The surface covered by this 64-residue minibinder was a row of largely hydrophobic β-strands, flanked by helices and charged loops, on an ABC transporter domain-containing protein from Chloroflexi bacterium RBG_13_50_10. All the structures and binding outcomes described here were computed, and none was measured.

The target sequence was: MGLMERAKDQVRKFSGGMKRRLSIAMALVSDPQVLFLDEPTLGLDPQARRAIWEHIAGLKGKKTILLTTHYMEEADSLSDRIGIIDEGRVVALGTSQELKKNLFGMRNMVVSTESLTAEVIADLHNKYSRVAVTKGQLKISHKDLDFKEIVNHLHSRGVTVYSAALEQPTLEDVFIQITGKKLRD

The binder started as: MVAFFVLIFGDGSPPPFGRASPSQLRRMREALDILDRSDDDDGSPFKRAAKLVLRAWLEESERR

Folding the sequences together gives this model.
């Protein structure tokens, strides 16, 4: 904890990550048994966020920590238990594995692509459980996803595929399942 | 607004699948008690949401 006295004169000149680490260090001065962190990595670049994660991980076994985040990788990486709040209500509770159990067999296929048309996108929505399109990227989520079938389909429709990868379900997928479940009901 | 509340236990043990240990339950109750006694931000959205999550979690854990 050598940051506090040296940093006082320089706080306004520090990067966001250094200010955030100083704030956490100052919260620890009282030696609390329970630490509350509200969005501890909000607005930080990836390197600064990683440094905060490492600092928090170093407190495991020493402090009980309740922290909030809207970054799913942060929640998944740091958690022993997770609660999800949507519109002021608790919509899910459990470990990461417990929350993901209803996604058994689900896979995400992330495709770097060009020349997607509205017609092709509509066909994908009709055939697959979830389709998301962002700039230059197509994400398809489906149970027991057939990688080769999707690539062949896109090729046959004139879509340029630069890369494609299979990914495991995420906490974001859990939230979408819960939200879509409400709409289906 | 969607938010994830992350609980990290200070006892060094990973939580058992689906169930909190007696020490983990004690830590959750301790966290809730600290939030209930805090006088500066009783109306804080963070404190209100944290209390809701901890109460729901304790209720679920005791039901199991």
């Amino acid at each position: 904890m050598g940051l506090m006295e040296r940093a006082k004169d320089q706080v306004r000149k520090f990067s966001g990550g250094m200010k955030r680490r100083l704030s956490i260090a100052m919260a620890l001065v009282s030696d609390p048994q329970v630490l509350f962190l509200d969005e501890p990595t909000l607005g930080l670049d990836p390197q600064a966020r990683r440094a905060i994660w490492e600092h928090i991980a170093g407190l495991k076994g020493k402090k009980t920590i309740l922290l909030t985040t809207h970054y799913m990788e942060e929640a998944d990486s740091l958690s022993d238990r997770i609660g999800i709040i949507d519109e002021g209500r608790v919509v899910a509770l459990g470990t990461s594995q417990e929350l993901k159990k209803n996604l058994f067999g689900m896979r995400n296929m992330v495709v770097s692509t060009e020349s997607l048309t509205a017609e092709v996108i509509a066909d994908l929505h009709n055939k697959y459980s979830r389709v998301a399109v962002t700039k230059g990227q197509l994400k398809i989520s489906h149970k027991d996803l057939d990688f080769k079938e999707i690539v062949n389909h896109l090729h046959s429709r004139g879509v340029t595929v630069y890369s494609a990868a299979l990914e495991q379900p995420t906490l974001e997928d859990v939230f979408i399942q819960i939200t879509g479940k409400k709409l289906r009901d | 607004m969607v938010a994830f509340f992350v609980l990290i236990f200070g006892d060094g043990s990973p939580p058992p699948f689906g169930r909190a240990s007696p020490s983990q339950l004690r830590r959750m109750r301790e966290a809730l008690d600290i939030l209930d006694r805090s006088d500066d931000d009783d109306g804080s959205p963070f404190k209100r949401a944290a209390k809701l999550v901890l109460r729901a979690w304790l209720e679920e854990s005791e039901r199991r």

In the starting model, binder residues 2 to 8 formed a strand that slotted between two target strands, making backbone hydrogen bonds to I65, L67 and T69 on one side and to D80, R81, G83 and I85 on the other. A long loop led on to two helices. The first lay against target V34, F36 and T64, and the second reached from target F36 and D38 across L66 and I85 to R81 and I82. Each trial was built on and compared with the best design so far, which I call the reference.

In trial 1, given A3->V/R64->E, the variant was expected to bind about as well as the reference. Binder position 3 kept its backbone hydrogen bond to target I85, and the larger valine also reached target T68. At the binder's C-terminus, R64 had only grazed target E98, and glutamate found no lasting partner. The backbone of binder R19 lost its hydrogen bond to target R81. These small differences may have cancelled, and neither change was kept.

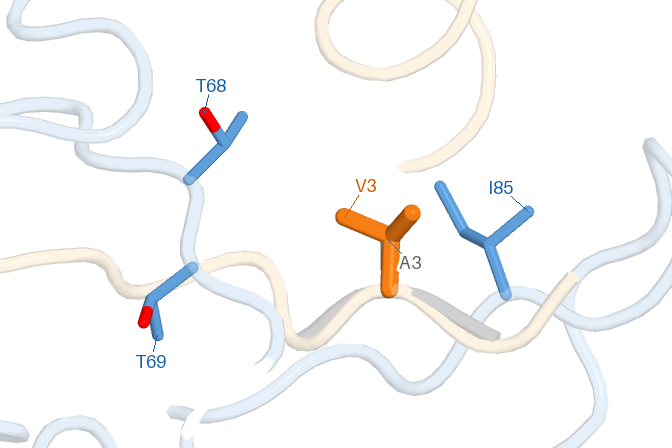
A3->V beside target T68, T69 and I85, with the old side chain in gray, the new one in orange and target residues in blue. Dashes in these pictures mark polar contacts in a single prediction; the text goes by what most predictions agree on, which may be fewer bonds.

Trial 2, the F5->H variant, was predicted to show binding on par with the reference. Binder F5 had rested against target L66, T68 and I85 while its backbone bonded to G83. The more polar histidine only brushed the nearby strands, and the contacts of binder V6 with target L78 and binder G10 with target T64 also disappeared. The contacts did not explain why this cost so little. F5 stayed.

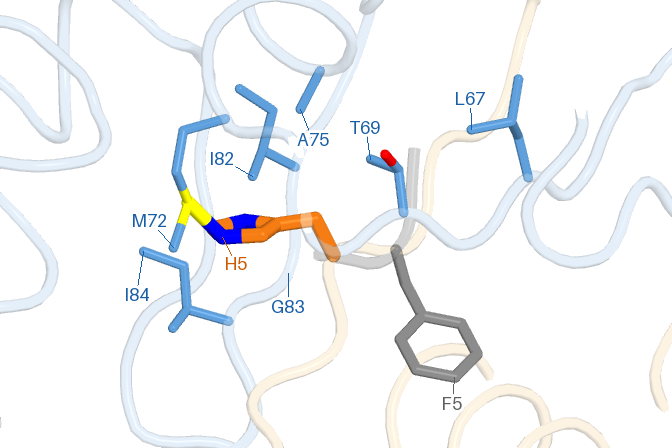
F5->H among target L67, T69, I82, G83 and I84.

In trial 3, modelled binding strength for L7->K/A50->T seemed lower than for the reference. The backbone of binder L7 had paired with target D80 and R81, while A50, in the binder's second helix, lay just within reach of target L66. The variant could not be placed reliably on the target. A lysine near target R81 and the hydrophobic L66 was a plausible cause, but the threonine could also have disturbed the helix. Both were dropped.

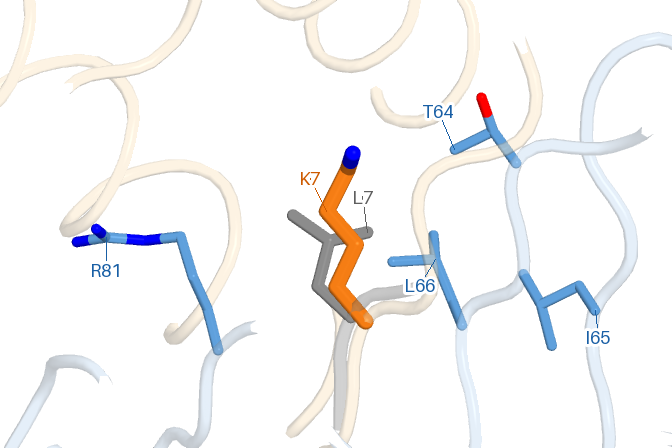
L7->K with target T64, I65, L66 and R81.

Trial 4 set P15->G/R64->Q against the reference, and the prediction came out roughly equivalent. These binder loop residues had made only glancing contact, P15 with target R81 and R64 with target E98, and neither replacement settled against the target. Binder R19 again lost its hydrogen bond to target R81, which suggested that this bond mattered little. The reference was unchanged.

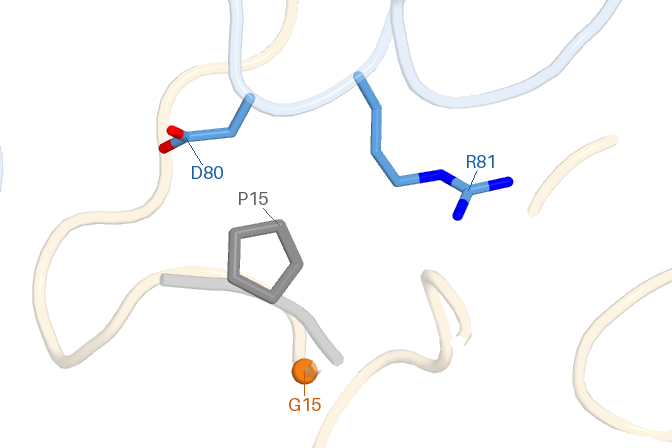
P15->G near target D80 and R81.

In trial 5, V6->L/W57->K in the binder was expected to lower affinity for the target. Binder V6 had sat mid-strand among target L67, A75, L78 and S79, and W57 had covered target R81 and I82 from the second helix. No dependable bound arrangement emerged. Leucine is longer than valine and less inclined to form a strand, while lysine would replace a broad aromatic face with a positive charge beside an arginine. Either could have been responsible, and neither was retained.

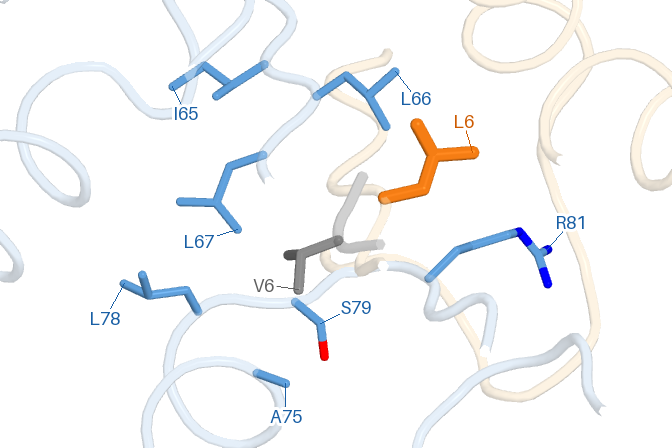
V6->L, with the variant laid onto the earlier design's pose, among target L67, A75, L78 and S79.

Given L7->M/A20->R, the variant in trial 6 was expected to roughly equal the reference. Methionine preserved the strand's backbone bonds to target D80 and R81, consistent with position 7 accepting another hydrophobic residue. In the loop, binder R20 brought a like charge close to target R81. Binder M1, V2 and W57 gained contacts with target E87, L183 and L66 respectively, while binder F5 and R19 lost theirs with target L66 and R81. The exchange appeared even, and the changes were left behind.

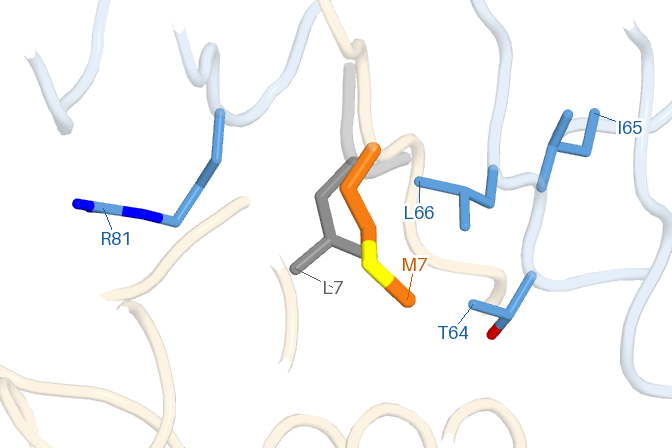
L7->M alongside target T64, I65, L66 and R81.

The V6->Y/I8->V/F46->N variant of trial 7 was predicted to bind more weakly than the reference. Binder V6 had occupied the niche by target L67 and A75, binder I8 had lain against target K60, I65 and L78, and binder F46 had met target F36, D38 and T68. With no trustworthy model of the new complex, I could only infer that tyrosine overfilled the niche, or that the two smaller replacements gave up useful hydrophobic surface. All three were discarded.

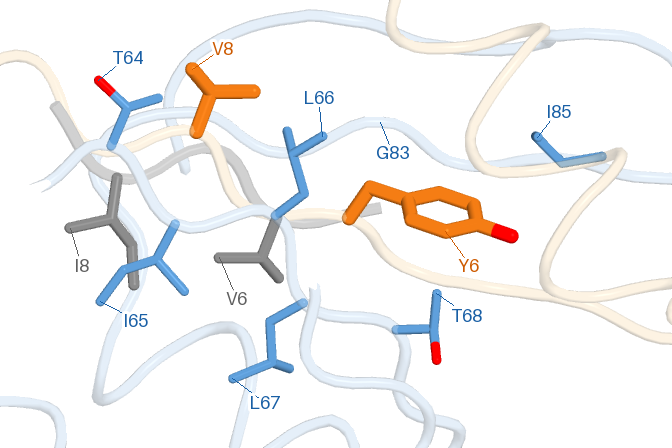
V6->Y and I8->V with target residues T64 to T68, G83 and I85.

In trial 8, computed binding strength for V6->I seemed level with the reference. Isoleucine leaned on target L66 in place of valine's packing partners and its backbone bond to target L67, and binder F5 lost touch with target L66. Isoleucine shares valine's strand-friendly β-branching, which might explain the tolerance, although leucine and tyrosine had been tried here only alongside other changes. Valine remained.

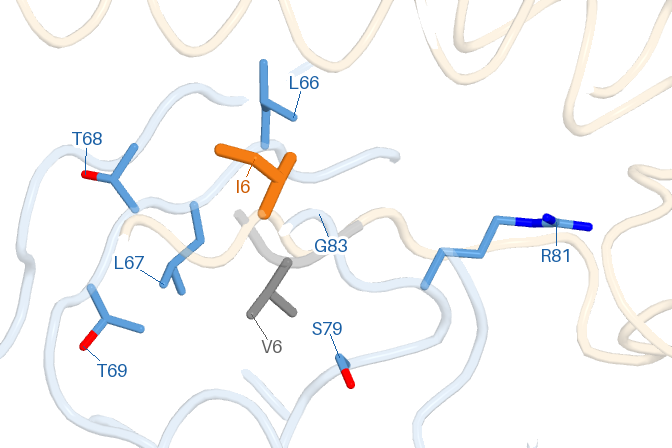
V6->I with target L66, L67, T68 and S79.

Trial 9 compared I34->V/A50->S/A56->S with the reference and returned much the same predicted binding. In the binder's first helix, valine still met target F36. In the second, S50 skimmed target L66 as alanine had, and S56 lightly touched target V90 as well as L93. Binder L52 and W57 picked up target V90 and L66 respectively. The helices apparently accommodated these modest changes, but none was carried forward.

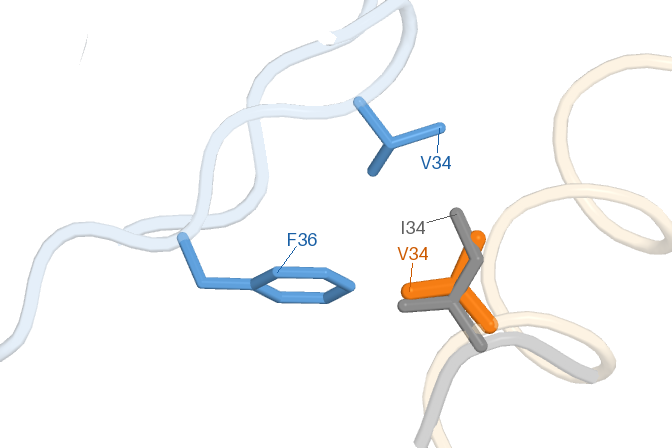
Binder I34->V opposite target V34 and F36.

In trial 10, F5->S was expected to leave affinity essentially intact. Serine gave up the ring's contacts with target L66, T68 and I85 but held the backbone bond to G83. As with histidine, binder V6 let go of target L78 and binder G10 of target T64. Meanwhile binder F17, R27 and V53 made new interactions with target E98, T64 and G83 respectively. Together, the two substitutions suggested that this well-packed ring was dispensable, though removing it brought no advantage and F5 was kept.

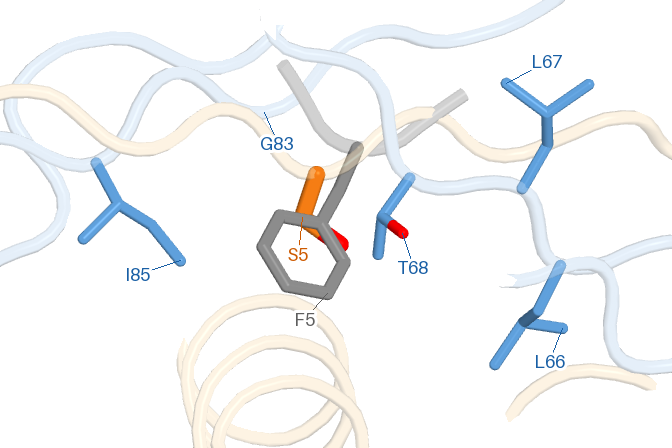
F5->S facing target L66, T68, G83 and I85.

Given A3->Y in trial 11, the binder was expected to perform about like the reference. The backbone bond to target I85 persisted, the ring extended to target H70, and binder M1 also came against that histidine. There was evidently room for a large side chain here, but filling it seemed insufficient, and the starting design remained the reference.

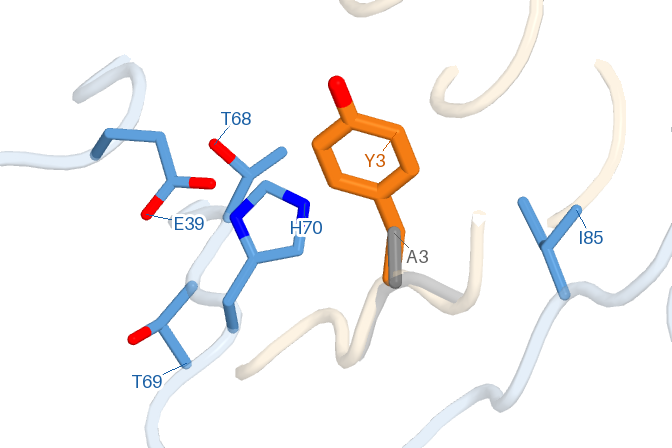
A3->Y near target E39, T68, H70 and I85.

The A3->R/R27->E variant of trial 12 was predicted to show stronger binding than the reference. Binder R3 lay against target H70 and kept the backbone bond to I85. In the first helix, E27 retained arginine's packing against target T64 and added a hydrogen bond to it. Binder V2 and L52 gained target L183 and V90, while binder G10 and R19 lost their bonds to target T64 and R81. Tyrosine had also reached target H70 without benefit, so charge may have mattered, with the acidic target D38 near position 3. However, neither change was tried alone. The pair became the new reference.

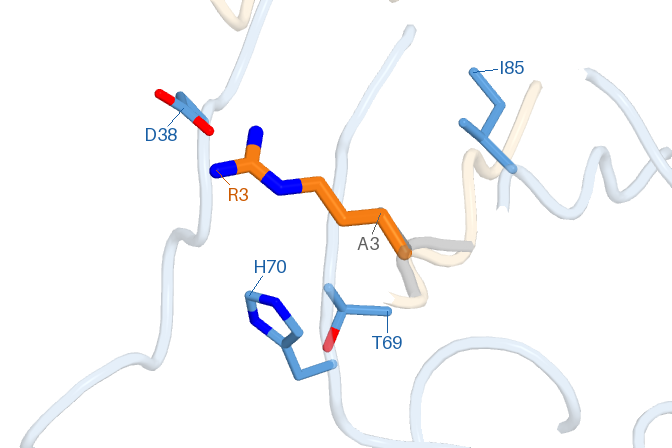
A3->R with target D38, T69, H70 and I85.

In trial 13, modelled binding strength for G10->A seemed higher than for that new reference. Binder G10, just past the strand, had made a backbone hydrogen bond with target K63. Alanine kept the bond and also nestled against that lysine. This single change could take the credit, probably because its methyl group buried a little more surface and restrained a flexible loop. A10 joined R3 and E27 in the reference.

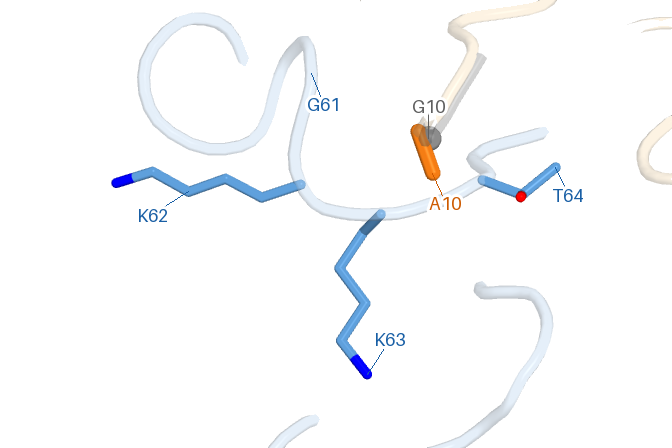
G10->A beside target G61, K62, K63 and T64.

Trial 14 put F9->L/A49->I/V53->D against the reference, and predicted binding was far worse. Binder F9 had lain over target D80 and R81, with backbone bonds to target G61 and D80. In the second helix, V53 had pressed on target I85, which A49 only just reached. The variant had no convincing position on the target. Burying aspartate against isoleucine seemed the likeliest problem, but losing the aromatic ring or crowding position 49 could have contributed. None was adopted.

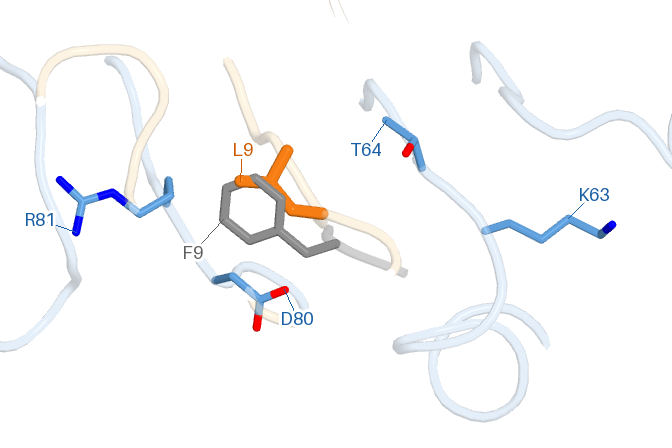
F9->L with target K63, T64, D80 and R81.

In trial 15, F4->V/G43->N/E60->Q was expected to raise affinity over the reference. Binder F4 had touched target T69, H70, M72, A75, I84 and L171, whereas valine kept the backbone bond to T69 and settled against just M72 and F175. Binder Q60 rested on target L93, which glutamate had merely grazed, and loop position 43 stayed clear of the target. Binder M1 gained a backbone bond to target E87, V2 traded target L183 for T179, and L7 met target L66, while binder A31 and L52 lost target V34 and V90. A smaller, β-branched residue may have let the strand seat better, though the effects could not be separated. All three changes were kept.

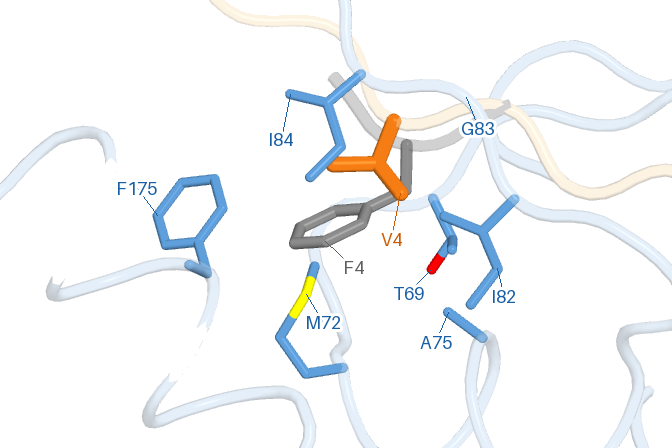
F4->V among target T69, M72, A75, I84 and F175.

The best design therefore carried A3->R/F4->V/G10->A/R27->E/G43->N/E60->Q and was predicted to bind far better than the start. Its interface was modelled with confidence and included a salt bridge from binder R3 to target D38.

Its sequence was: MVRVFVLIFADGSPPPFGRASPSQLREMREALDILDRSDDDDNSPFKRAAKLVLRAWLEQSERR

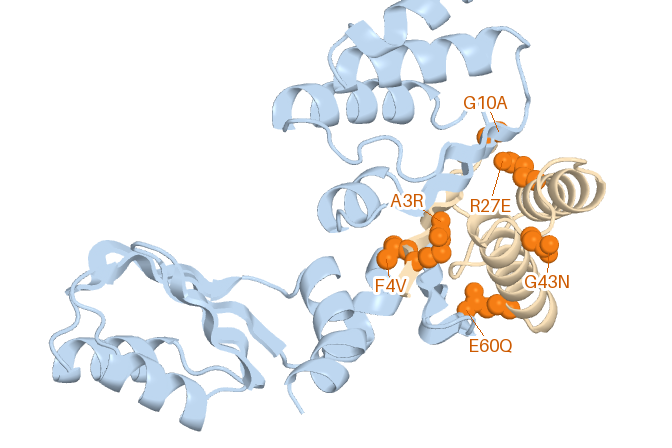
The whole final complex, with the target in pale blue, the binder in pale orange and side chains that differ from the start as orange spheres.

For this target, the predictions favored a binder strand hydrogen-bonded along both edges, with aliphatic side chains at positions 2, 4, 6, 7 and 8. Position 5 accepted polar replacements, and position 3 took several sizes, with arginine offering a partner for target D38. Beyond the strand, the favored design kept F9 over target D80 and R81 and placed alanine at 10 against target K63, the only gain traced to a single change. Its helices supplied hydrophobic cover through A31, I34, L35, F46, V53, L54 and W57, with E27 bonding to target T64 and Q60 resting on target L93. The predictions disfavored combinations that put charge at binder position 7, 53 or 57, or that paired a bulky ring at 6 with smaller residues at 8 and 46, although no member of those combinations was tested alone.